Our starting design is a nanobody of 117 residues, modelled against a response regulatory domain-containing protein from Xanthocytophaga, possibly just one domain of it. Everything we will look at, structures and outcomes alike, comes from computer prediction rather than laboratory measurement.

Here is the target: MNLLLSLRIGALIPQYYQNSTLDLIRKEAKDLIIYDCDNHSDSIIISYAADLLEKSAKAAIIIEMEQEQEVAFPLGQLRLLFTKLIQHTTKILVFTVGTHPAANHILQALPATIQFHNLDNPKQVKQILSFLDRINEQ

And here is the starting nanobody: QVQLVESGGGLVQPGGSLRLSCAASRSLSDFFSVGWYRQAPGKERESVASHFFDGQILYADSVKGRFTISRDNAKNTVYLQMNSLKPEDTAVYYCTTYDRDTGRFSWGQGTQVTVSS

Here is the predicted structure of the unmutated complex.
């Protein structure tokens, strides 16, 4: 199975994981496994994300990093998931929005990243789904 | 857009048992996961147990072997069987759902569980 894993690093726990690009992906690829977690996620959420990553054939990883004024937000239990990303570099493609000093070291260990200015563009949907082979595996 | 109503909380002695119920206004099969969170006074909300769409069940380490999550799809109801209760299990327990189609978590109003001598 193919996975879209959406990770958020920010000051506050999100009430939901929504933006125009993710909304389009959810509508166009309802059979795609989509999972969300953040730097405030507990061990159950992170363990399930790691299990999905391990079982996936390909995974697109979207990392949204909130800008901060003074101190980098802690990664929390996302660190454990980042260890799993490094172990699976041949089957993942990472897309980033924003920057985060604590995450920069981990991102340097990944094969390649594609940086977006934001997540509000239909062309981003095509780019993500093209990597996941959604068009060719119908 | 789901309503979740918890029940079954109460006062119980250490070592006792309680069974929580959560009635959902929609089919449980609509959700990527259903589960239970708890929040003790002055602490952050924490996951207790989750039942995922693929049949996987995960527990917090603090409750493994003592708590069991289950569901009855015909009744749109999620249960938490809580055995060998300890004072540190005292919290408000919330039923939760995750809808991957909207990216939305939904929560009930909570039910109080108090474990005290």

Residues are numbered sequentially along each chain, with no antibody numbering scheme.

The binder's CDR2 loop lies against a target helix and a neighbouring strand. From that loop, Phe52 meets the target's Tyr35, Ile44 and Tyr48, Phe53 meets Ile33, and Leu58 meets Ile44 and Tyr48, while Asp54 and Gln56 hydrogen-bond to Tyr48 and Asp51 respectively. The binder's Phe32, in CDR1, joins this cluster, and its framework Ser47 bonds to the target's Asp42. CDR3 makes more polar contacts, reaching the target's Tyr16, Tyr17, Arg26 and Asp36.

Each trial is compared with the best design so far, which we will call the reference. Substitutions are always in the binder.

The first trial puts leucine in place of Gly103, in CDR3. The bottom line is much poorer predicted binding. The glycine makes a backbone-to-backbone hydrogen bond with the target's Tyr17, whereas the variant cannot be placed reliably on the target. Glycine allows close approaches and unusual backbone angles, so leucine may crowd or reshape the loop.

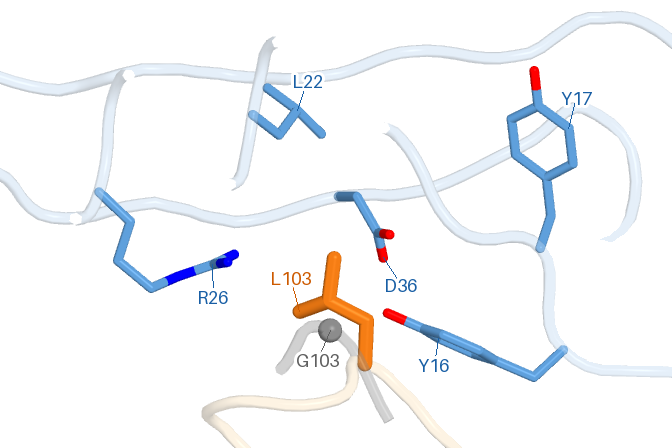
Leucine in place of Gly103 near the target's Tyr17, Arg26 and Asp36, with the old side chain gray, the new one orange and target residues blue. Each close-up shows one of several predicted models, with close polar atoms joined by dashes; the text follows the consensus of the predictions, so the two can differ.

Next come phenylalanine in place of Leu58 and leucine in place of Tyr98. The pair is a large loss for predicted binding. Leu58 rests on the target's Ile44 and Tyr48, and Tyr98, in CDR3, hydrogen-bonds to its Asp36. With no trustworthy arrangement for the variant, we can only infer: the ring may fit poorly, and leucine's side chain cannot hydrogen-bond.

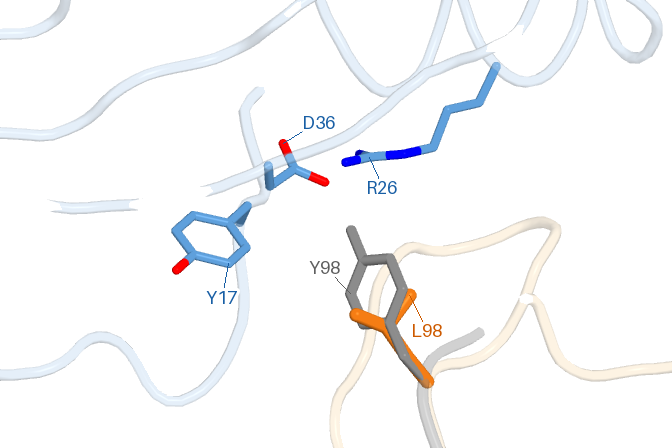
Leucine in place of Tyr98, laid onto the earlier design's pose beside the target's Tyr17, Arg26 and Asp36.

Now take phenylalanine in place of Arg100 with glutamine in place of Gly103. This binder is predicted to underperform the reference badly. Arg100 bonds to the backbone of the target's Lys30 and Leu32, and through its own backbone to Arg26. The variant's position is uncertain. It gives up a polar side chain and again loses the glycine, and either could be responsible.

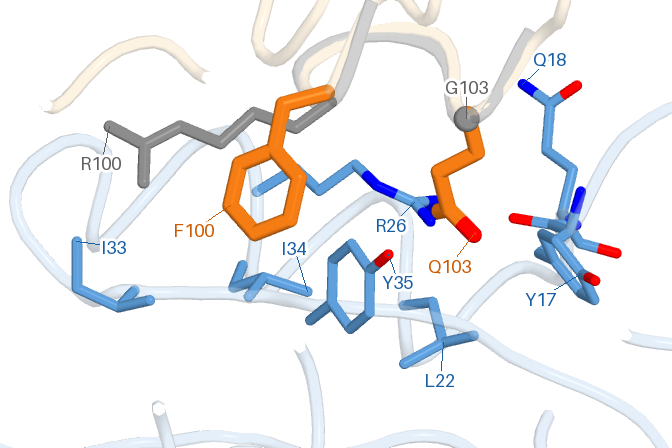
Phenylalanine and glutamine in place of Arg100 and Gly103, laid onto the earlier design's pose near the target's Tyr17, Arg26 and Ile34.

Then we have alanine in place of Asp54 and threonine in place of Tyr98. This variant probably binds far worse, going by the prediction. The original side chains hydrogen-bond to the target's Tyr48 and Asp36, and no dependable complex emerges without them. Alanine lacks a polar group, and threonine's hydroxyl may be too close to the backbone to reach.

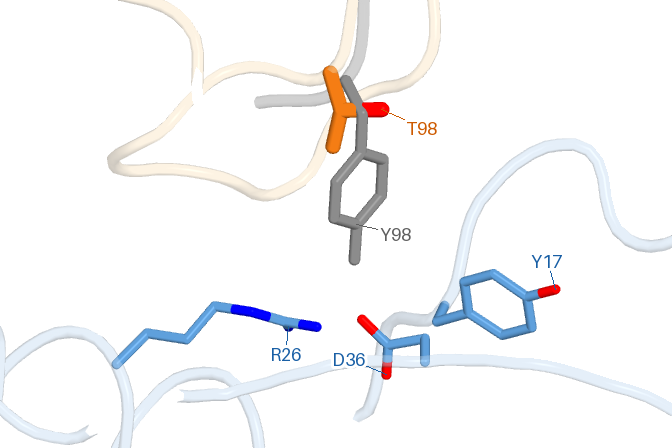
Threonine in place of Tyr98, laid onto the earlier design's pose with the target's Tyr17, Arg26 and Asp36.

We move to leucine in place of Phe52 and threonine in place of Phe53. Introduced together, they are a major setback for predicted binding. The two rings cover the target's Ile33, Tyr35, Ile44 and Tyr48, and the variant finds no convincing fit. Smaller side chains plausibly leave that hydrophobic surface poorly covered.

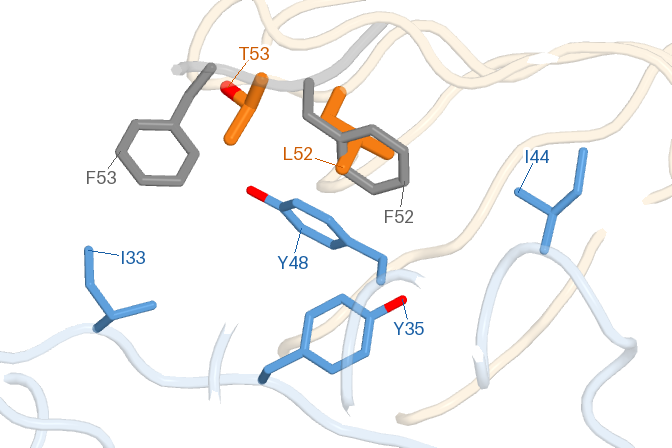
Leucine and threonine in place of Phe52 and Phe53, with the target's Ile33, Tyr35, Ile44 and Tyr48.

The next trial brings methionine in place of Phe32 and tyrosine in place of Phe53. In the prediction, the change seems to help. Met32 keeps contact with the target's Tyr35 and Tyr48 but lets go of Ile33, which Tyr53 still covers. Elsewhere, the binder's Tyr98 comes to rest on Tyr35. Flexible methionine may let the cluster settle, although we cannot divide the credit. Both substitutions enter the reference.

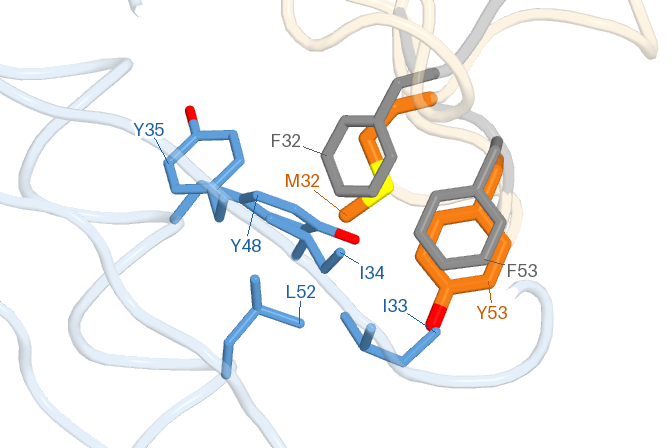
Methionine and tyrosine in place of Phe32 and Phe53, near the target's Ile33, Tyr35 and Tyr48.

On this background, we revisit leucine in place of Gly103. The bottom line is poorer predicted binding. The glycine now only grazes the target's Tyr17 and Arg26, while leucine presses against Arg26 and Ile34, and the backbone of the binder's Asp101 gains a bond to Arg26. But the binder's Met32 loses Tyr48, and its Phe105 loses Tyr17. The extra bulk apparently makes local contacts at the expense of others.

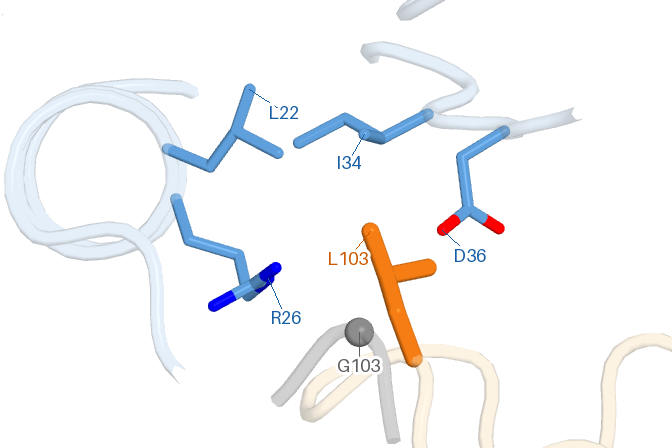
Leucine in place of Gly103, beside the target's Leu22, Arg26, Ile34 and Asp36.

Now consider lysine in place of Gln56, in CDR2. It is a gain for predicted binding. Glutamine lies against the target's Tyr48 and hydrogen-bonds to Asp51. Lysine keeps the ring contact and forms a salt bridge with Asp51. That suggests a natural match, with a hydrocarbon stem along the tyrosine and a positive tip at the acid. We carry Lys56 forward.

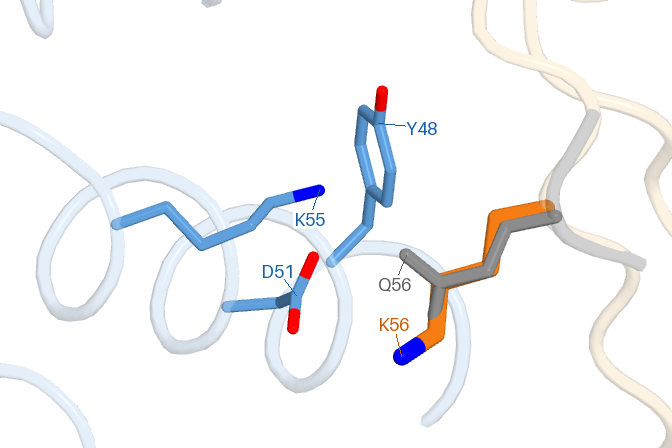
Lysine in place of Gln56, with the target's Tyr48, Asp51 and Lys55.

Next are methionine in place of Phe52 and leucine in place of Tyr53. The resulting binder is expected to fall far short of the reference. The rings sit on the target's Ile33, Tyr35, Ile44 and Tyr48, and the variant has no reliable placement. Both replacements are hydrophobic, so greasiness alone seems insufficient, and aromatic shape may matter at one or both positions.

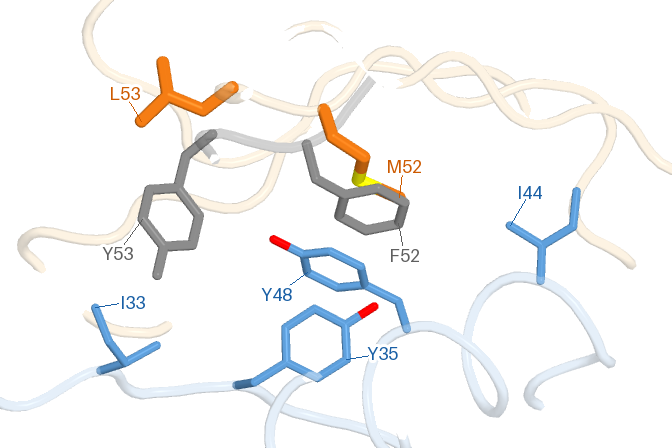
Methionine and leucine in place of Phe52 and Tyr53, with the target's Ile33, Tyr35, Ile44 and Tyr48.

Back in CDR3, we try serine in place of Asp101. The variant is predicted to bind about equally well. Either side chain just brushes the target's Arg26, so the negative charge appears to contribute little. A hydrogen bond from the binder's Tyr37 to the target's Asp42 disappears, without evident cost. The reference keeps its aspartate.

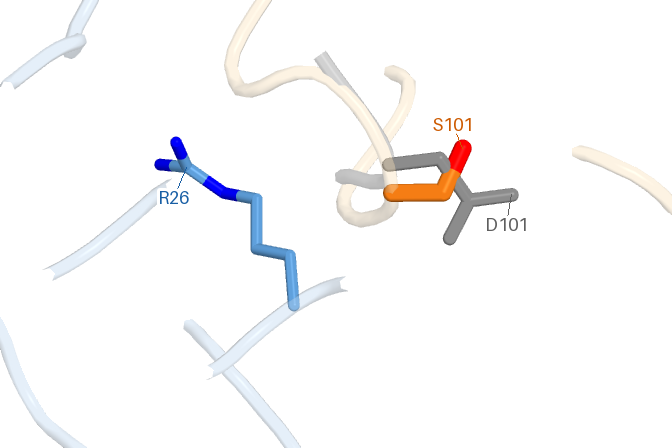
Serine in place of Asp101, next to the target's Arg26.

Then come arginine in place of Tyr53 and glutamine in place of Tyr98. In this binder, they are a severe setback for predicted binding. Tyr53 covers the target's Ile33, while Tyr98 touches Tyr17 and bonds to Asp36. The variant's contacts cannot be read with confidence. A charge is an unlikely partner for isoleucine, and glutamine may not reproduce the tyrosine's reach.

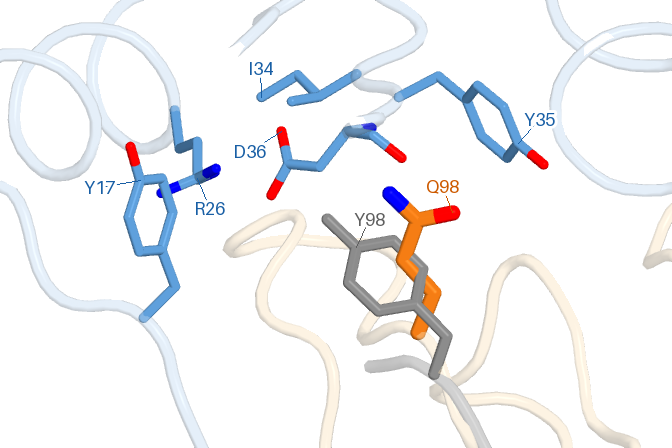
Glutamine in place of Tyr98, among the target's Tyr17, Tyr35 and Asp36.

What about proline in place of Asp54? The change seems to hurt predicted binding greatly. In the reference, this aspartate hydrogen-bonds to the target's Tyr48 and forms a salt bridge with Lys55, despite sitting near the like-charged Asp51. With proline, no credible complex forms. Proline can supply neither bond and also restricts the backbone, so chemistry and loop shape may both suffer.

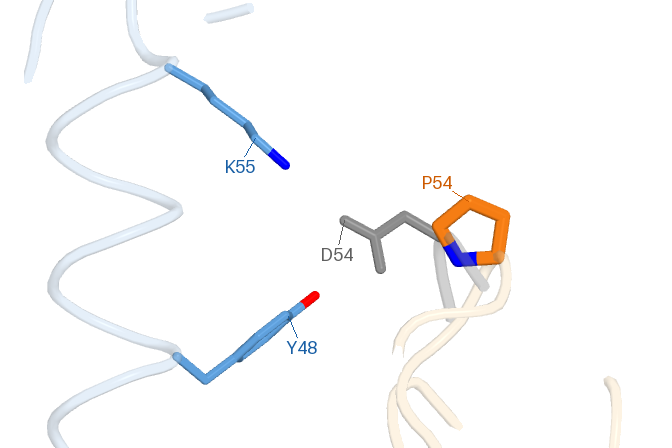
Proline in place of Asp54, with the target's Tyr48 and Lys55.

Now we put tryptophan in place of Tyr53 and tyrosine in place of Leu58. The bottom line is far poorer predicted binding. Trp53 stays on the target's Ile33 and adds a hydrogen bond to Tyr48. Tyr58 keeps leucine's contacts with the target's Ile44, Ser47 and Tyr48 and adds a bond to Asp51. Even the like-charge encounter between the binder's Asp54 and Asp51 goes away. These contacts do not explain the result, and strain from larger rings is only a guess.

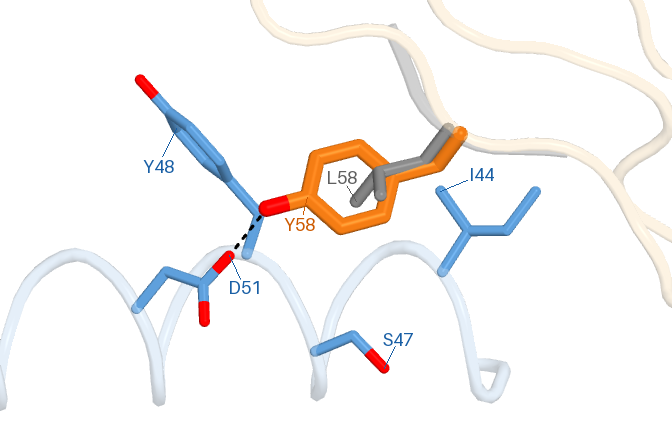
Tyrosine in place of Leu58, against the target's Ile44, Ser47, Tyr48 and Asp51.

The next substitution is lysine in place of Tyr98. It comes out as a gain for predicted binding. Tyrosine touches the target's Tyr17 and bonds to Asp36, whereas lysine lies along Tyr35 and bonds to the backbone of Asp36. A long, positive side chain plausibly suits this acidic spot.

The surroundings shift too. The binder's Ser47 settles against Asp42, its Thr102 meets Gln18, and its Asp101 takes over from Arg100 in making a backbone bond to Arg26. Meanwhile Met32 leaves the target's Tyr48 and Phe52 leaves Tyr35, so the benefit may reflect a wider adjustment. Lys98 joins the reference.

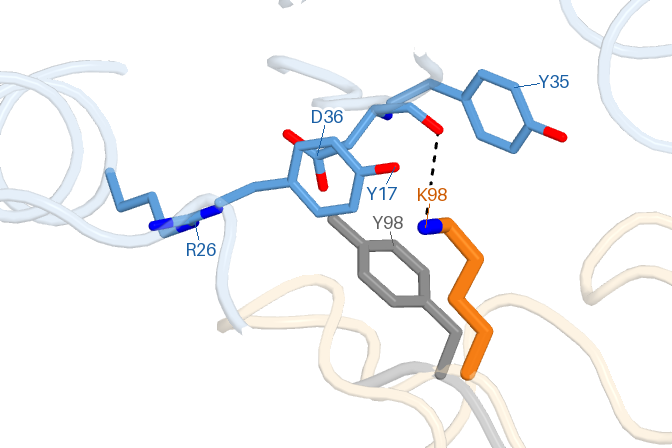
Lysine in place of Tyr98, near the target's Tyr17, Arg26, Tyr35 and Asp36.

We follow with leucine in place of Tyr53 and tryptophan in place of Lys98. This binder is predicted to trail the reference by a wide margin. Tyr53 now touches the target's Ile33 and Tyr48, Lys98 engages Tyr35 and Asp36, and the variant cannot be positioned with any certainty. Losing the ring at 53, or trading a slender cation for a bulky ring at 98, could each account for it.

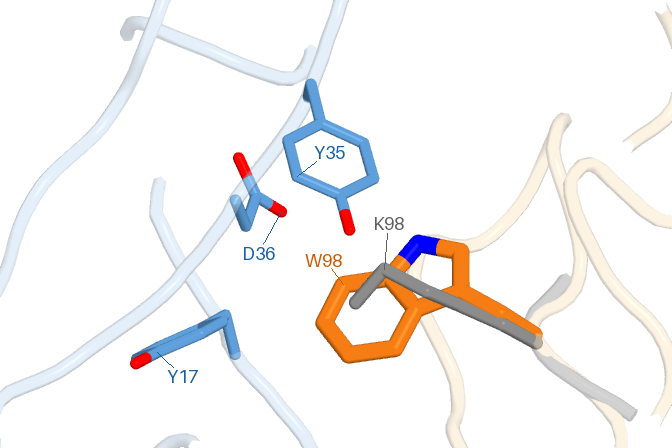
Tryptophan in place of Lys98, with the target's Tyr17, Tyr35 and Asp36.

Now take isoleucine in place of Leu58 with lysine in place of Thr102. This variant probably binds better, according to the prediction. Isoleucine meets the same target residues as leucine: Ile44, Ser47 and Tyr48. Thr102 rests on the target's Gln18, while Lys102 only skims that loop and the acidic Asp23 and Asp36. A subtler fit or a favorable charge might help, but the contacts do not settle it. Both substitutions are kept.

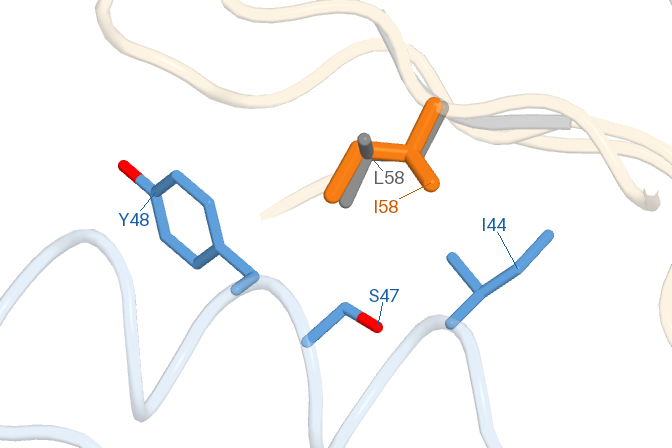
Isoleucine in place of Leu58, against the target's Ile44, Ser47 and Tyr48.

That gives us the best design overall, carrying Met32, Tyr53, Lys56, Ile58, Lys98 and Lys102. It is predicted to bind far better than the start, with a confidently modelled interface in which Lys98 also forms a salt bridge with the target's Asp36.

Its sequence is: QVQLVESGGGLVQPGGSLRLSCAASRSLSDFMSVGWYRQAPGKERESVASHFYDGKIIYADSVKGRFTISRDNAKNTVYLQMNSLKPEDTAVYYCTTKDRDKGRFSWGQGTQVTVSS

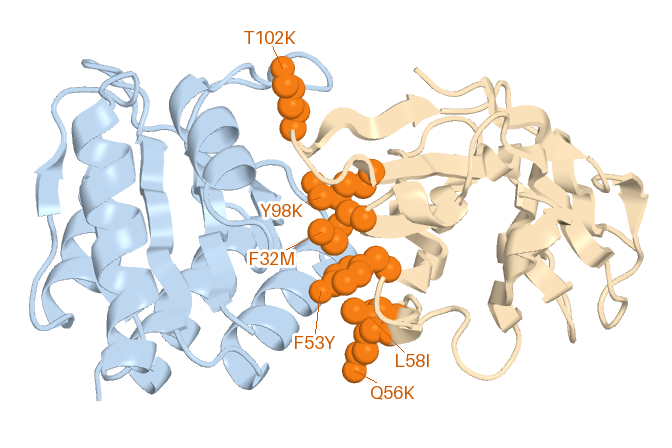
The whole final complex, with the target pale blue, the binder pale orange and the side chains that differ from the start as orange spheres.

So what does this target want? The predictions favor close hydrophobic cover over its Ile33, Tyr35, Ile44 and Tyr48. On the binder, that means phenylalanine at 52, tyrosine or phenylalanine at 53, and a branched aliphatic side chain at 58, with methionine suiting 32. Around that core they favor matched charges, with lysine at 56 for the target's Asp51, lysine at 98 for its Asp36, and aspartate at 54 for its Tyr48 and Lys55. The binder's framework Tyr37 and Ser47 add hydrogen bonds to the target's Asp42, while position 101 tolerates serine and the role of Lys102 is unresolved.

The clearest things to avoid, on these predictions, are leucine at 103, where glycine is preferred, and proline at 54. Removing the rings at 52 and 53, or putting a ring at 58, also looks unfavorable, though those changes only ever come paired with another substitution.